The starting design is a nanobody that lies against the strands of an Ig-like domain-containing protein from Kibdelosporangium aridum, mainly using CDR2 and nearby framework residues.

The target, possibly one domain of the full protein: MPLRATFVTTTAVVLAGMAWAAPARAAAATTDFEVCGQRGCVAHKTAGTITWGPRGSIVGTATDRGPGASNFKFTITTPSGRLIQTIPVTEGTKPVSITVADAMSVTVSVCNVPTSFPCVSETYTP

The starting nanobody: QVQLQESGGGLVQPGGSLRLSCAASGTTLRKSDVGWYRQAPGKERELVASINSLDNTLYAESVEGRFTISRDNVKNTLYLQMNSLKPEDTAMYYCRDIDDDSWGQGTQVTVSS

This is the structural model for those sequences.
Amino acid sequence: MPLRATFVTTTAVVLAGMAWAAPARAAAATTDFEVCGQRGCVAHKTAGTITWGPRGSIVGTATDRGPGASNFKFTITTPSGRLIQTIPVTEGTKPVSITVADAMSVTVSVCNVPTSFPCVSETYTP
Amino acid sequence: QVQLQESGGGLVQPGGSLRLSCAASGTTLRKSDVGWYRQAPGKERELVASINSLDNTLYAESVEGRFTISRDNVKNTLYLQMNSLKPEDTAMYYCRDIDDDSWGQGTQVTVSS
Repeated sequence: MPLRATFVTTTAVVLAGMAWAAPARAAAATTDFEVCGQRGCVAHKTAGTITWGPRGSIVGTATDRGPGASNFKFTITTPSGRLIQTIPVTEGTKPVSITVADAMSVTVSVCNVPTSFPCVSETYTP
Repeated sequence: QVQLQESGGGLVQPGGSLRLSCAASGTTLRKSDVGWYRQAPGKERELVASINSLDNTLYAESVEGRFTISRDNVKNTLYLQMNSLKPEDTAMYYCRDIDDDSWGQGTQVTVSS
């Protein structure tokens, strides 16, 4: 007599409680950044906050003091490509203000001017 | 109410230059985040360059160093200077007021020999 395997399919209906409460608007994820160049944090630094998501931003300051100058470079990777902002500072402080949606990463680079290689760089992700 | 009108597109050889203009009405460009976008056939629309109310500029990596965005507050006009043009720069170019999400109708740039 042939052996027959019987499959018993048990359909468990799990009624997940649907909470119809409107979700509170979630705070956007943020990441603080601070990157100092080869001359040290007193000589040149950029610092601030990256806000991620569809209304993302990078807000902060870029400061250079002493001889020479700095380029502060923000390289932003998004689903549609990479974007670059460079903020040159010879002396003093300039604001950093970038609006960018859906950034996947931000690389912050501090470079000497007239020529700086290598730069000091840090990469940030949500 | 916001109206944006692009001009300055055309046919140019590789290595050539063009200057795009975007005349604005119903908004004051100096107070807005504004930019240039482009769309090539079969591709998604992408940001080319933007300038914010603090004059901070942002460029796509593919155009950085070749293109320059600027704004004339007297004429209420946004510009894109495009140098060292390549065939891959061929696209419809759009002006946008980013704060309002307002778009122009576009101007065609074609880079071909």

Numbering runs sequentially along each chain, not by an antibody scheme. In the binder's CDR2, Leu58 nestles against target Leu83, Ile84, Gln85 and Ile98, while Leu54 rests on target Pro95. Binder Asn52 hydrogen-bonds to the backbone of target Ser97, the backbone of binder Thr57 bonds to target Gln85, and binder Tyr59 pairs backbone to backbone with target Ile84.

In the framework, Glu61 forms a backbone hydrogen bond and a salt bridge with target Arg82. Binder Glu61 and Glu64 both lean on target Ile84, and binder Leu47 meets target Leu83. From CDR1, Asp33 hydrogen-bonds to target Thr99. All structures here, and all verdicts on whether a mutation strengthens, weakens or maintains binding, come from computation rather than measurement.

What does S32H, in the binder's CDR1, do to this design?

Result: Predicted binding is essentially unchanged, and the starting design remains the current lead. Neither serine nor histidine makes a lasting contact with the target, so the larger ring apparently has nothing to engage.

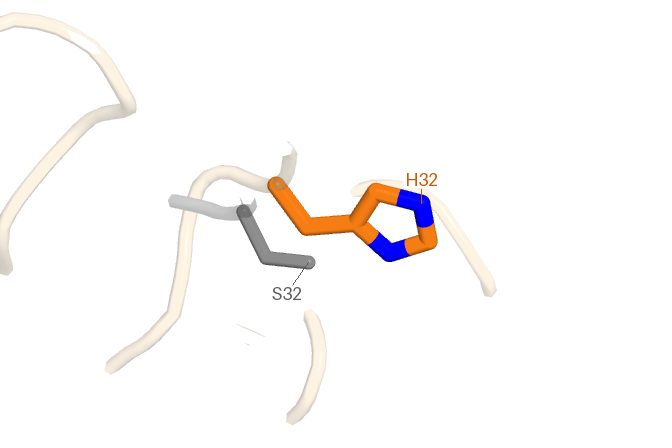
The S32H site, with no target residue near enough to draw; close-ups show the old side chain in gray, the new one in orange and any target residues in blue. Dashes in these pictures mark polar contacts in a single prediction; the text counts only contacts that most of the models share.

What happens when T57E puts a negative charge into CDR2?

Result: Predicted binding is improved, and this variant becomes the current lead. Glu57 keeps the hydrogen bond to target Gln85, which uses the binder's backbone and so does not require threonine. Elsewhere, binder Asp33 loses its bond to target Thr99. These contacts do not explain the gain.

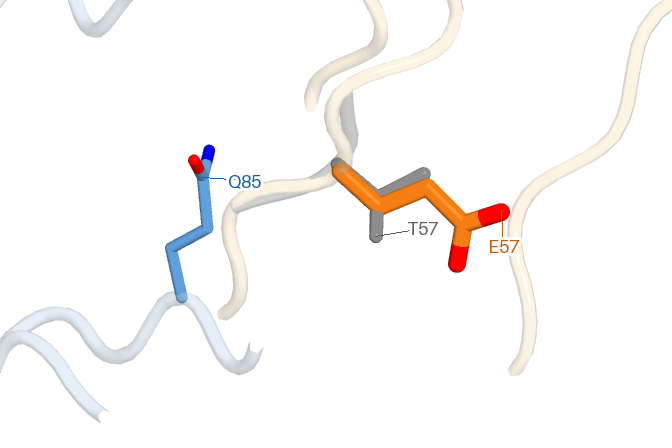
T57E beside target Gln85.

How does the binder respond to L58A?

Result: Predicted binding is far weaker, so leucine stays. Leu58 fits against target Leu83, Ile84, Gln85 and Ile98, whereas the alanine variant cannot be placed reliably on the target. A lone methyl group probably leaves too much of this largely hydrophobic patch uncovered.

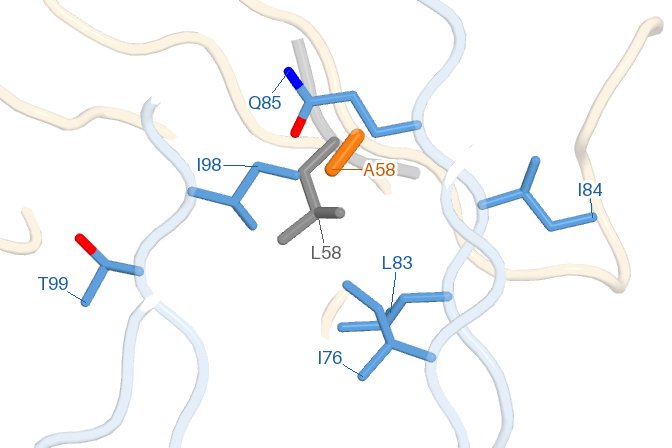
L58A with target Leu83, Ile84, Gln85 and Ile98.

What comes of exchanging an acid for a small hydrophobic residue with D33V?

Result: The mutation is computed to be unfavorable and is not kept. In the current lead, binder Asp33 only grazes target Thr99, and valine does the same, so the contacts offer no clear reason for the loss.

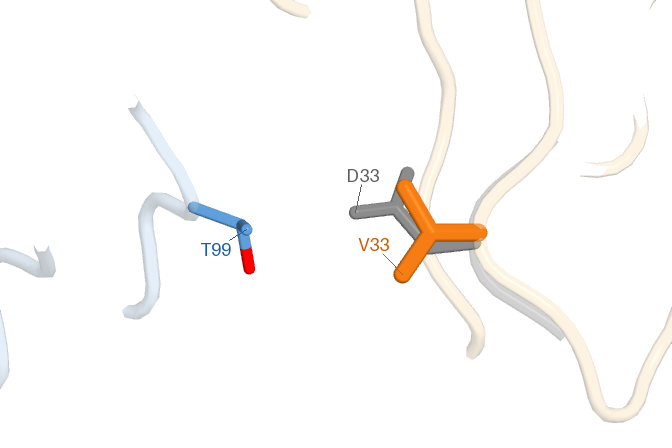
D33V next to target Thr99.

Suppose L58N and Y59Q place amides side by side in CDR2: what follows?

Result: This variant is expected to be a much weaker binder, and both mutations are dropped. The current lead has the Leu58 packing and the backbone bond from Tyr59 to target Ile84, but the variant finds no convincing binding position. Polar asparagine plausibly suits the hydrophobic patch poorly, though the two effects cannot be separated here.

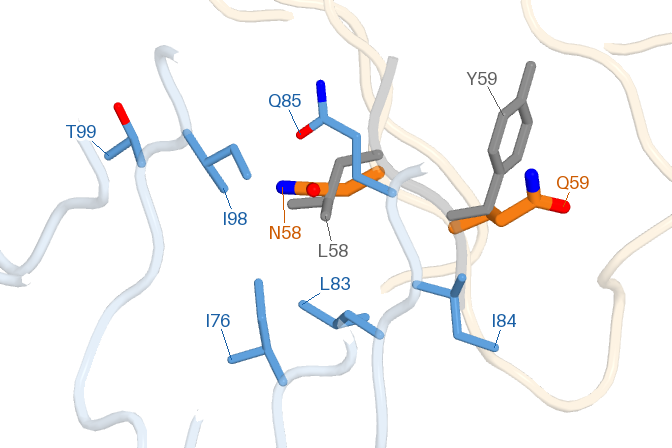
L58N and Y59Q among target Leu83, Ile84, Gln85 and Ile98.

What is the effect of N56Q, which lengthens a binder side chain by one carbon?

Result: Predicted binding is stronger, and N56Q joins T57E in the current lead. Asn56 lies against target Gln85 and bonds to the backbone of target Ser97, while Gln56 bonds to the backbone of target Pro95 instead. The extra reach may let the amide meet a backbone partner with better geometry.

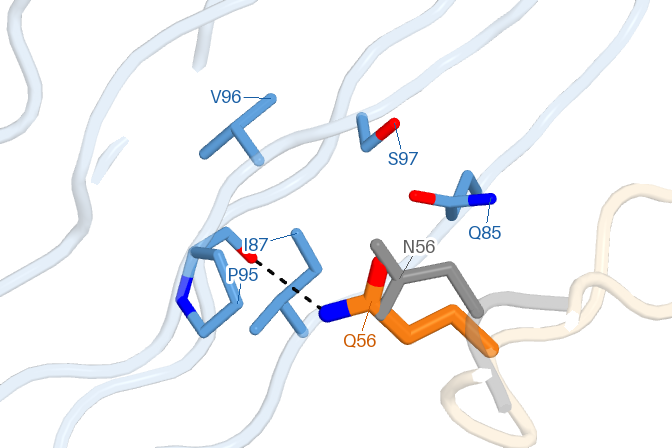
N56Q with target Gln85, Ile87, Pro95, Val96 and Ser97.

How do D33S and L58N fare together?

Result: Predicted binding is sharply reduced, and the current lead stands. In that lead, binder Asp33 again bonds to target Thr99 and Leu58 covers its usual patch. With both replaced, no dependable complex emerges. L58N is a reasonable suspect, since it also appears in the earlier unfavorable pair, but neither variant isolates it.

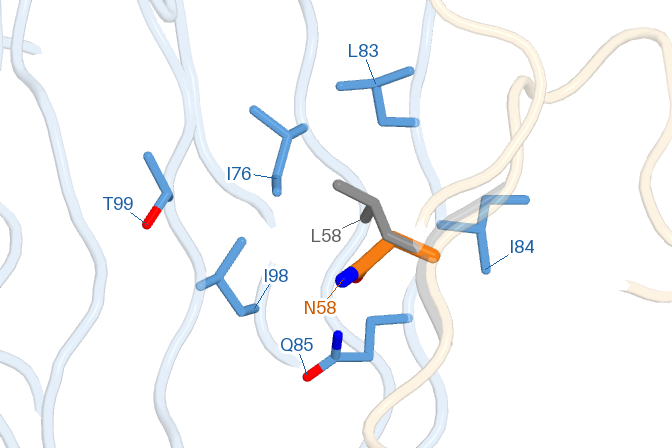
L58N, with the variant laid onto the earlier design's pose, near target Leu83, Ile84, Gln85 and Ile98.

What if Q56I replaces the binder's amide with a branched hydrocarbon?

Result: The mutation is computed to be strongly unfavorable, so glutamine is retained. Ile56 merely brushes target Gln85 and Ser97, and its side chain cannot form the hydrogen bond that Gln56 makes to the backbone of target Pro95. This suggests that the position needs a polar group able to reach the target's main chain.

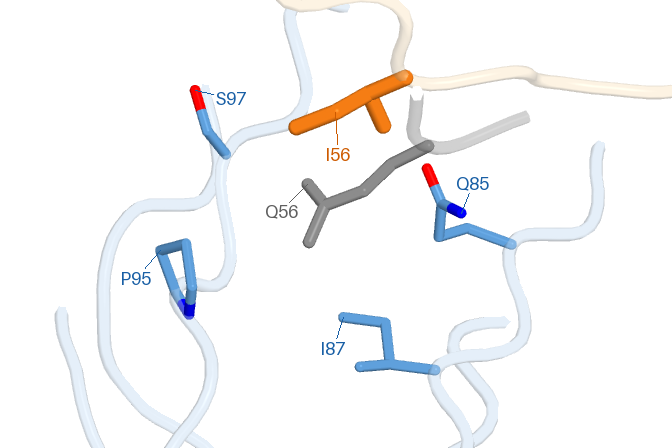
Q56I with target Gln85, Ile87, Pro95 and Ser97.

Where does combining N52E with Y59W take the design?

Result: Predicted binding is much weaker, and neither mutation is kept. Trp59 preserves the backbone bond with target Ile84. Glu52, however, loses asparagine's bond to the backbone of target Ser97 and only skims that residue, Ile98 and Thr99. Binder Leu58 also slips away from target Ile84 and Gln85. Glutamate cannot donate a hydrogen bond as an amide can, which may matter, but the bulk of tryptophan could also contribute.

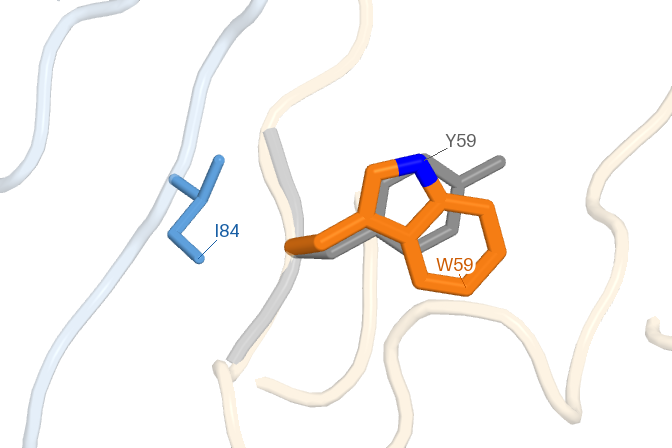
Y59W beside target Ile84.

What does an aromatic ring do at binder position 52, in N52Y?

Result: The variant is expected to be a far weaker binder and is set aside. Asn52 bonds to the backbone of target Ser97, but with tyrosine the binder's placement becomes uncertain. The ring is probably too large to fit where a short amide approaches the strand.

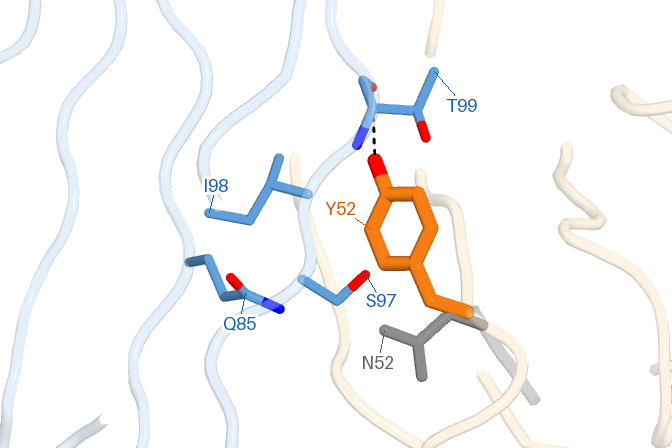
N52Y with target Gln85, Ser97, Ile98 and Thr99.

What should we expect from K31E and D33V together in CDR1?

Result: Predicted binding is improved, and the current lead now carries K31E, D33V, N56Q and T57E. Neither Lys31 nor Glu31 engages the target consistently. Val33 gives up aspartate's hydrogen bond to target Thr99 for a glancing contact, and binder Glu57 loses its backbone bond to target Gln85.

The contacts do not account for the improvement. D33V alone is unfavorable in an earlier lead, which makes it tempting to credit K31E, but that lead lacks Gln56, and K31E is not tested by itself.

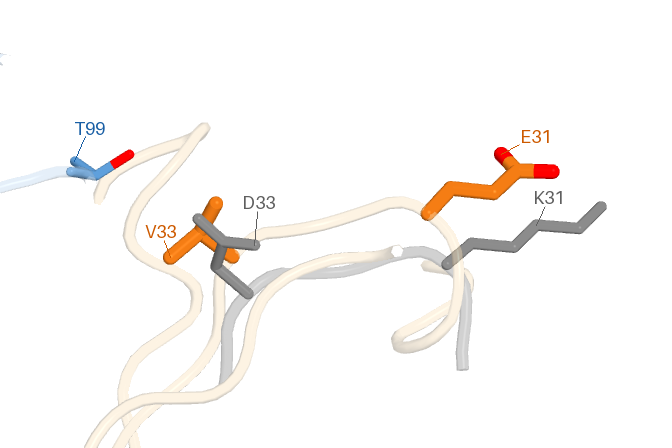
K31E and D33V, with target Thr99.

How does the design take N52Y and L58H, which bring two rings into CDR2?

Result: Predicted binding is greatly reduced, and the pair is discarded. The mutations replace both the amide that bonds to target Ser97 and the leucine on the hydrophobic patch, and no trustworthy arrangement is found. N52Y alone is already very unfavorable in the previous lead, so this says little about histidine itself.

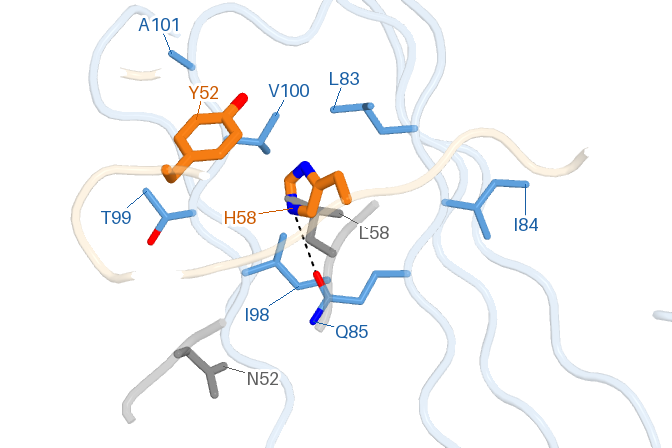
N52Y and L58H near target Leu83, Ile84, Gln85, Ile98 and Thr99.

What does Y59Q do when it is the only mutation?

Result: Predicted binding is about the same, and the current lead keeps tyrosine. Gln59 makes the same backbone-to-backbone bond with target Ile84, which probably explains why the ring is dispensable. This also points toward L58N as the main problem in the earlier pairing with Y59Q.

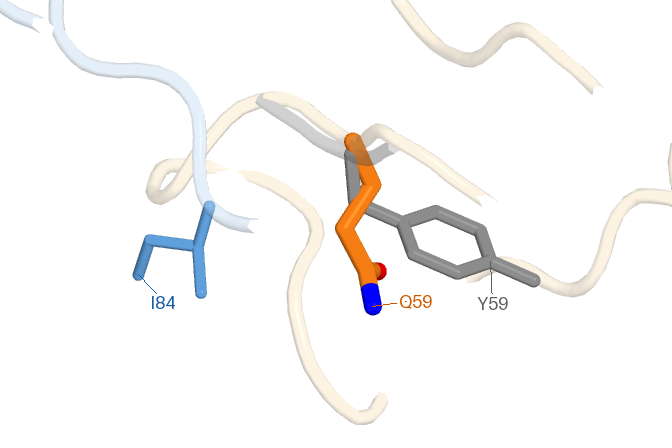
Y59Q beside target Ile84.

What follows from shortening a CDR2 side chain with L54V?

Result: The mutation is computed to be roughly neutral and is not adopted. Leu54 rests on target Pro95, while valine hardly reaches it. That packing seems to contribute little, a reminder that a visible contact need not be an important one.

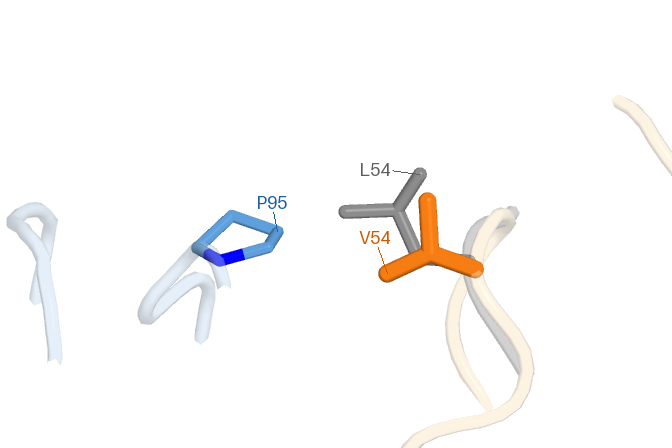
L54V next to target Pro95.

And what of L58I, which swaps the binder's leucine for its isomer?

Result: Predicted binding is far weaker, and Leu58 remains. Isoleucine still meets target Leu83, Gln85 and Ile98, but no longer Ile84. The two side chains share size and hydrophobic character, so shape is the likely cause: isoleucine branches closer to the backbone and fills the space differently.

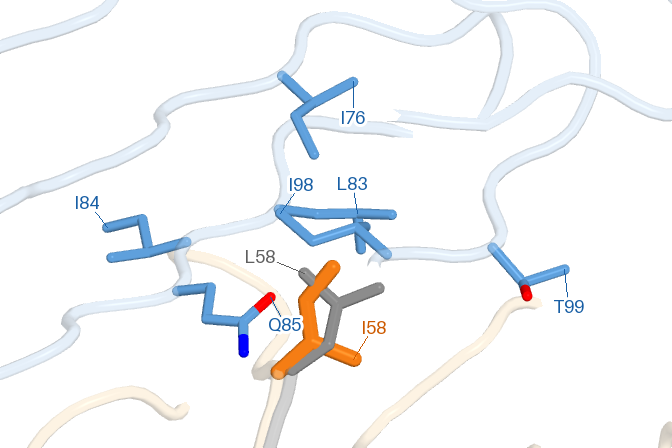
L58I among target Leu83, Ile84, Gln85 and Ile98.

What happens when L58G removes that side chain?

Result: This variant is expected to be a much weaker binder and is not carried forward. Glycine has nothing to replace leucine's packing across the target strands, and the binder settles into no clear position. Added backbone flexibility may compound the loss.

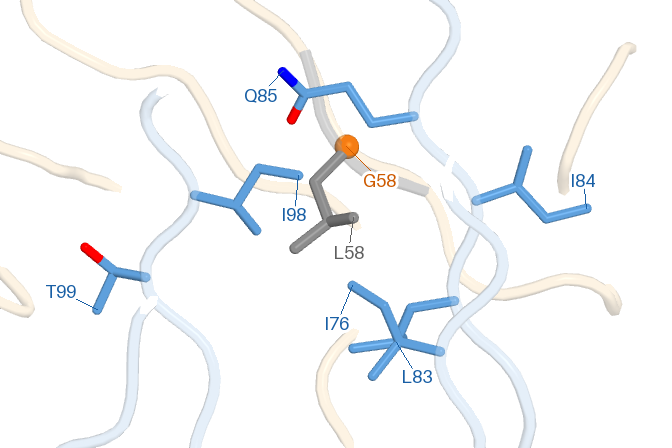
L58G, laid onto the earlier design's pose, with target Leu83, Ile84, Gln85 and Ile98.

How does a larger hydrophobic residue behave there, in L58F?

Result: The mutation is computed to be highly unfavorable, leaving the current lead in place. Leucine's fit against the patch gives way to a complex that cannot be modelled with confidence. A rigid ring may crowd the site, and together with the other replacements it suggests that hydrophobicity must come with a matching size and shape.

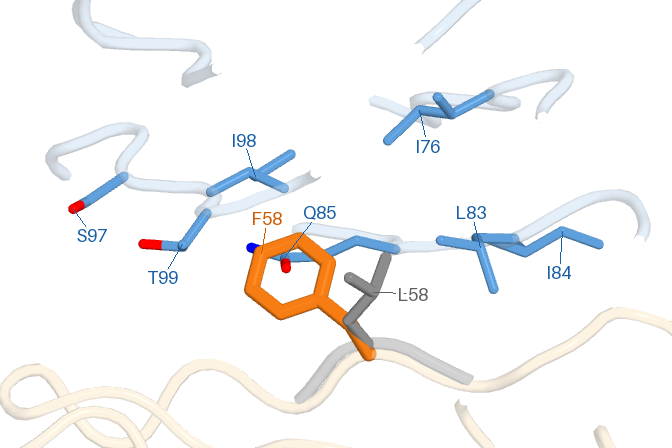
L58F, laid onto the earlier design's pose, with target Leu83, Ile84, Gln85, Ser97 and Ile98.

What does reversing a binder charge with E57K do?

Result: Predicted binding is effectively unchanged, so Glu57 stays. Both glutamate and lysine make only marginal contact with target Ile84 and Gln85. The earlier gain from T57E is therefore hard to attribute to negative charge.

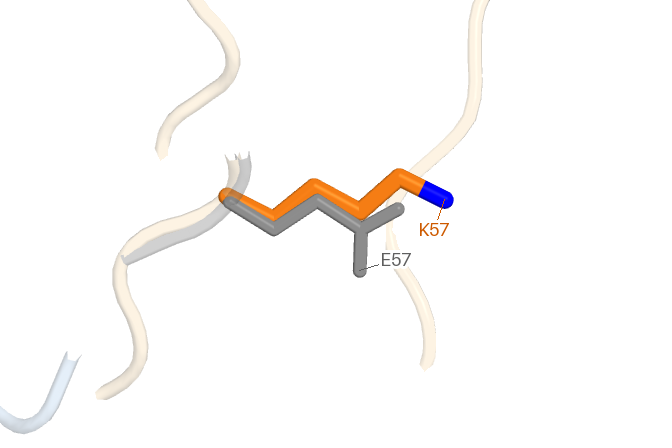
The E57K site, with no target residue close enough to draw.

What about D99S, in the binder's CDR3?

Result: The variant is expected to bind about as well as the current lead, which is retained. Neither aspartate nor serine at this binder position holds a contact with the target, consistent with an interface built elsewhere.

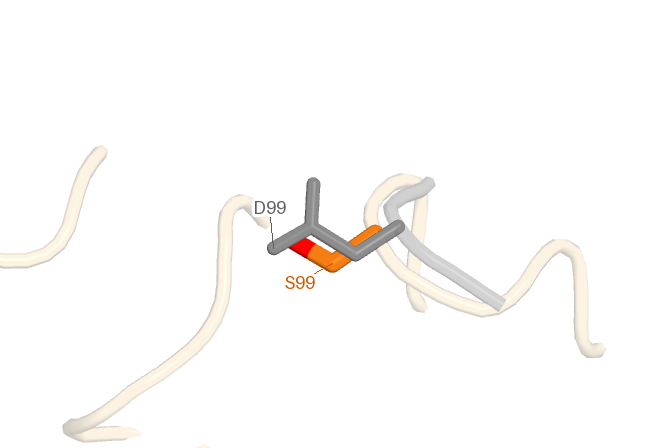
The D99S site, with no target residue within drawing range.

The best design overall carries K31E, D33V, N56Q and T57E. Its predicted binding is far stronger than that of the starting nanobody, and its interface is modelled with confidence.

Its sequence is: QVQLQESGGGLVQPGGSLRLSCAASGTTLRESVVGWYRQAPGKERELVASINSLDQELYAESVEGRFTISRDNVKNTLYLQMNSLKPEDTAMYYCRDIDDDSWGQGTQVTVSS

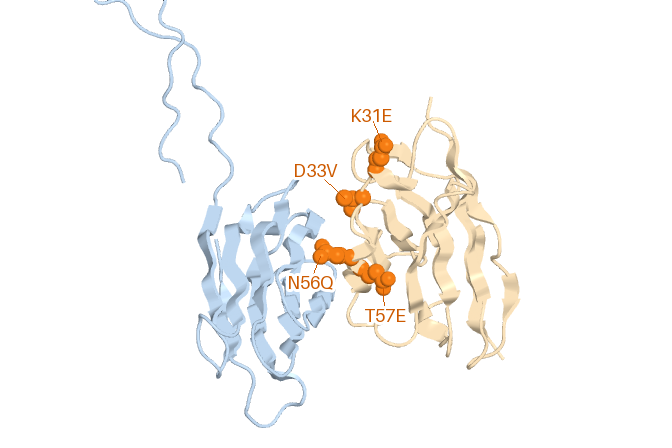
The whole final complex, with the target in pale blue, the binder in pale orange and the side chains that differ from the start as orange spheres.

So what does this target want from a binder? The predictions favor a CDR2 that combines closely fitted packing with hydrogen bonds to the target's backbone. Above all, they favor leucine at binder position 58, against target Leu83, Ile84, Gln85 and Ile98. They also favor a short amide, Asn52, for the backbone of target Ser97 and a longer one, Gln56, for that of target Pro95.

Around this core, binder position 59 pairs with target Ile84 through its backbone and accepts glutamine as well as tyrosine. The framework contacts of Leu47, Glu61 and Glu64, including the salt bridge from Glu61 to target Arg82, persist in the best design, though no variant tests them. At binder position 57, glutamate is favored over threonine and lysine does about as well, while Glu31 and Val33 are supported only as a pair. Binder positions 32, 54 and 99 tolerate the replacements tried.

The changes to avoid, by these predictions, are shrinking, enlarging or rebranching Leu58, putting a bulky ring at position 52, and trading the amide at position 56 for a hydrocarbon. Polar residues at 58 and an acid at 52 also look risky, although that evidence comes only from paired mutations.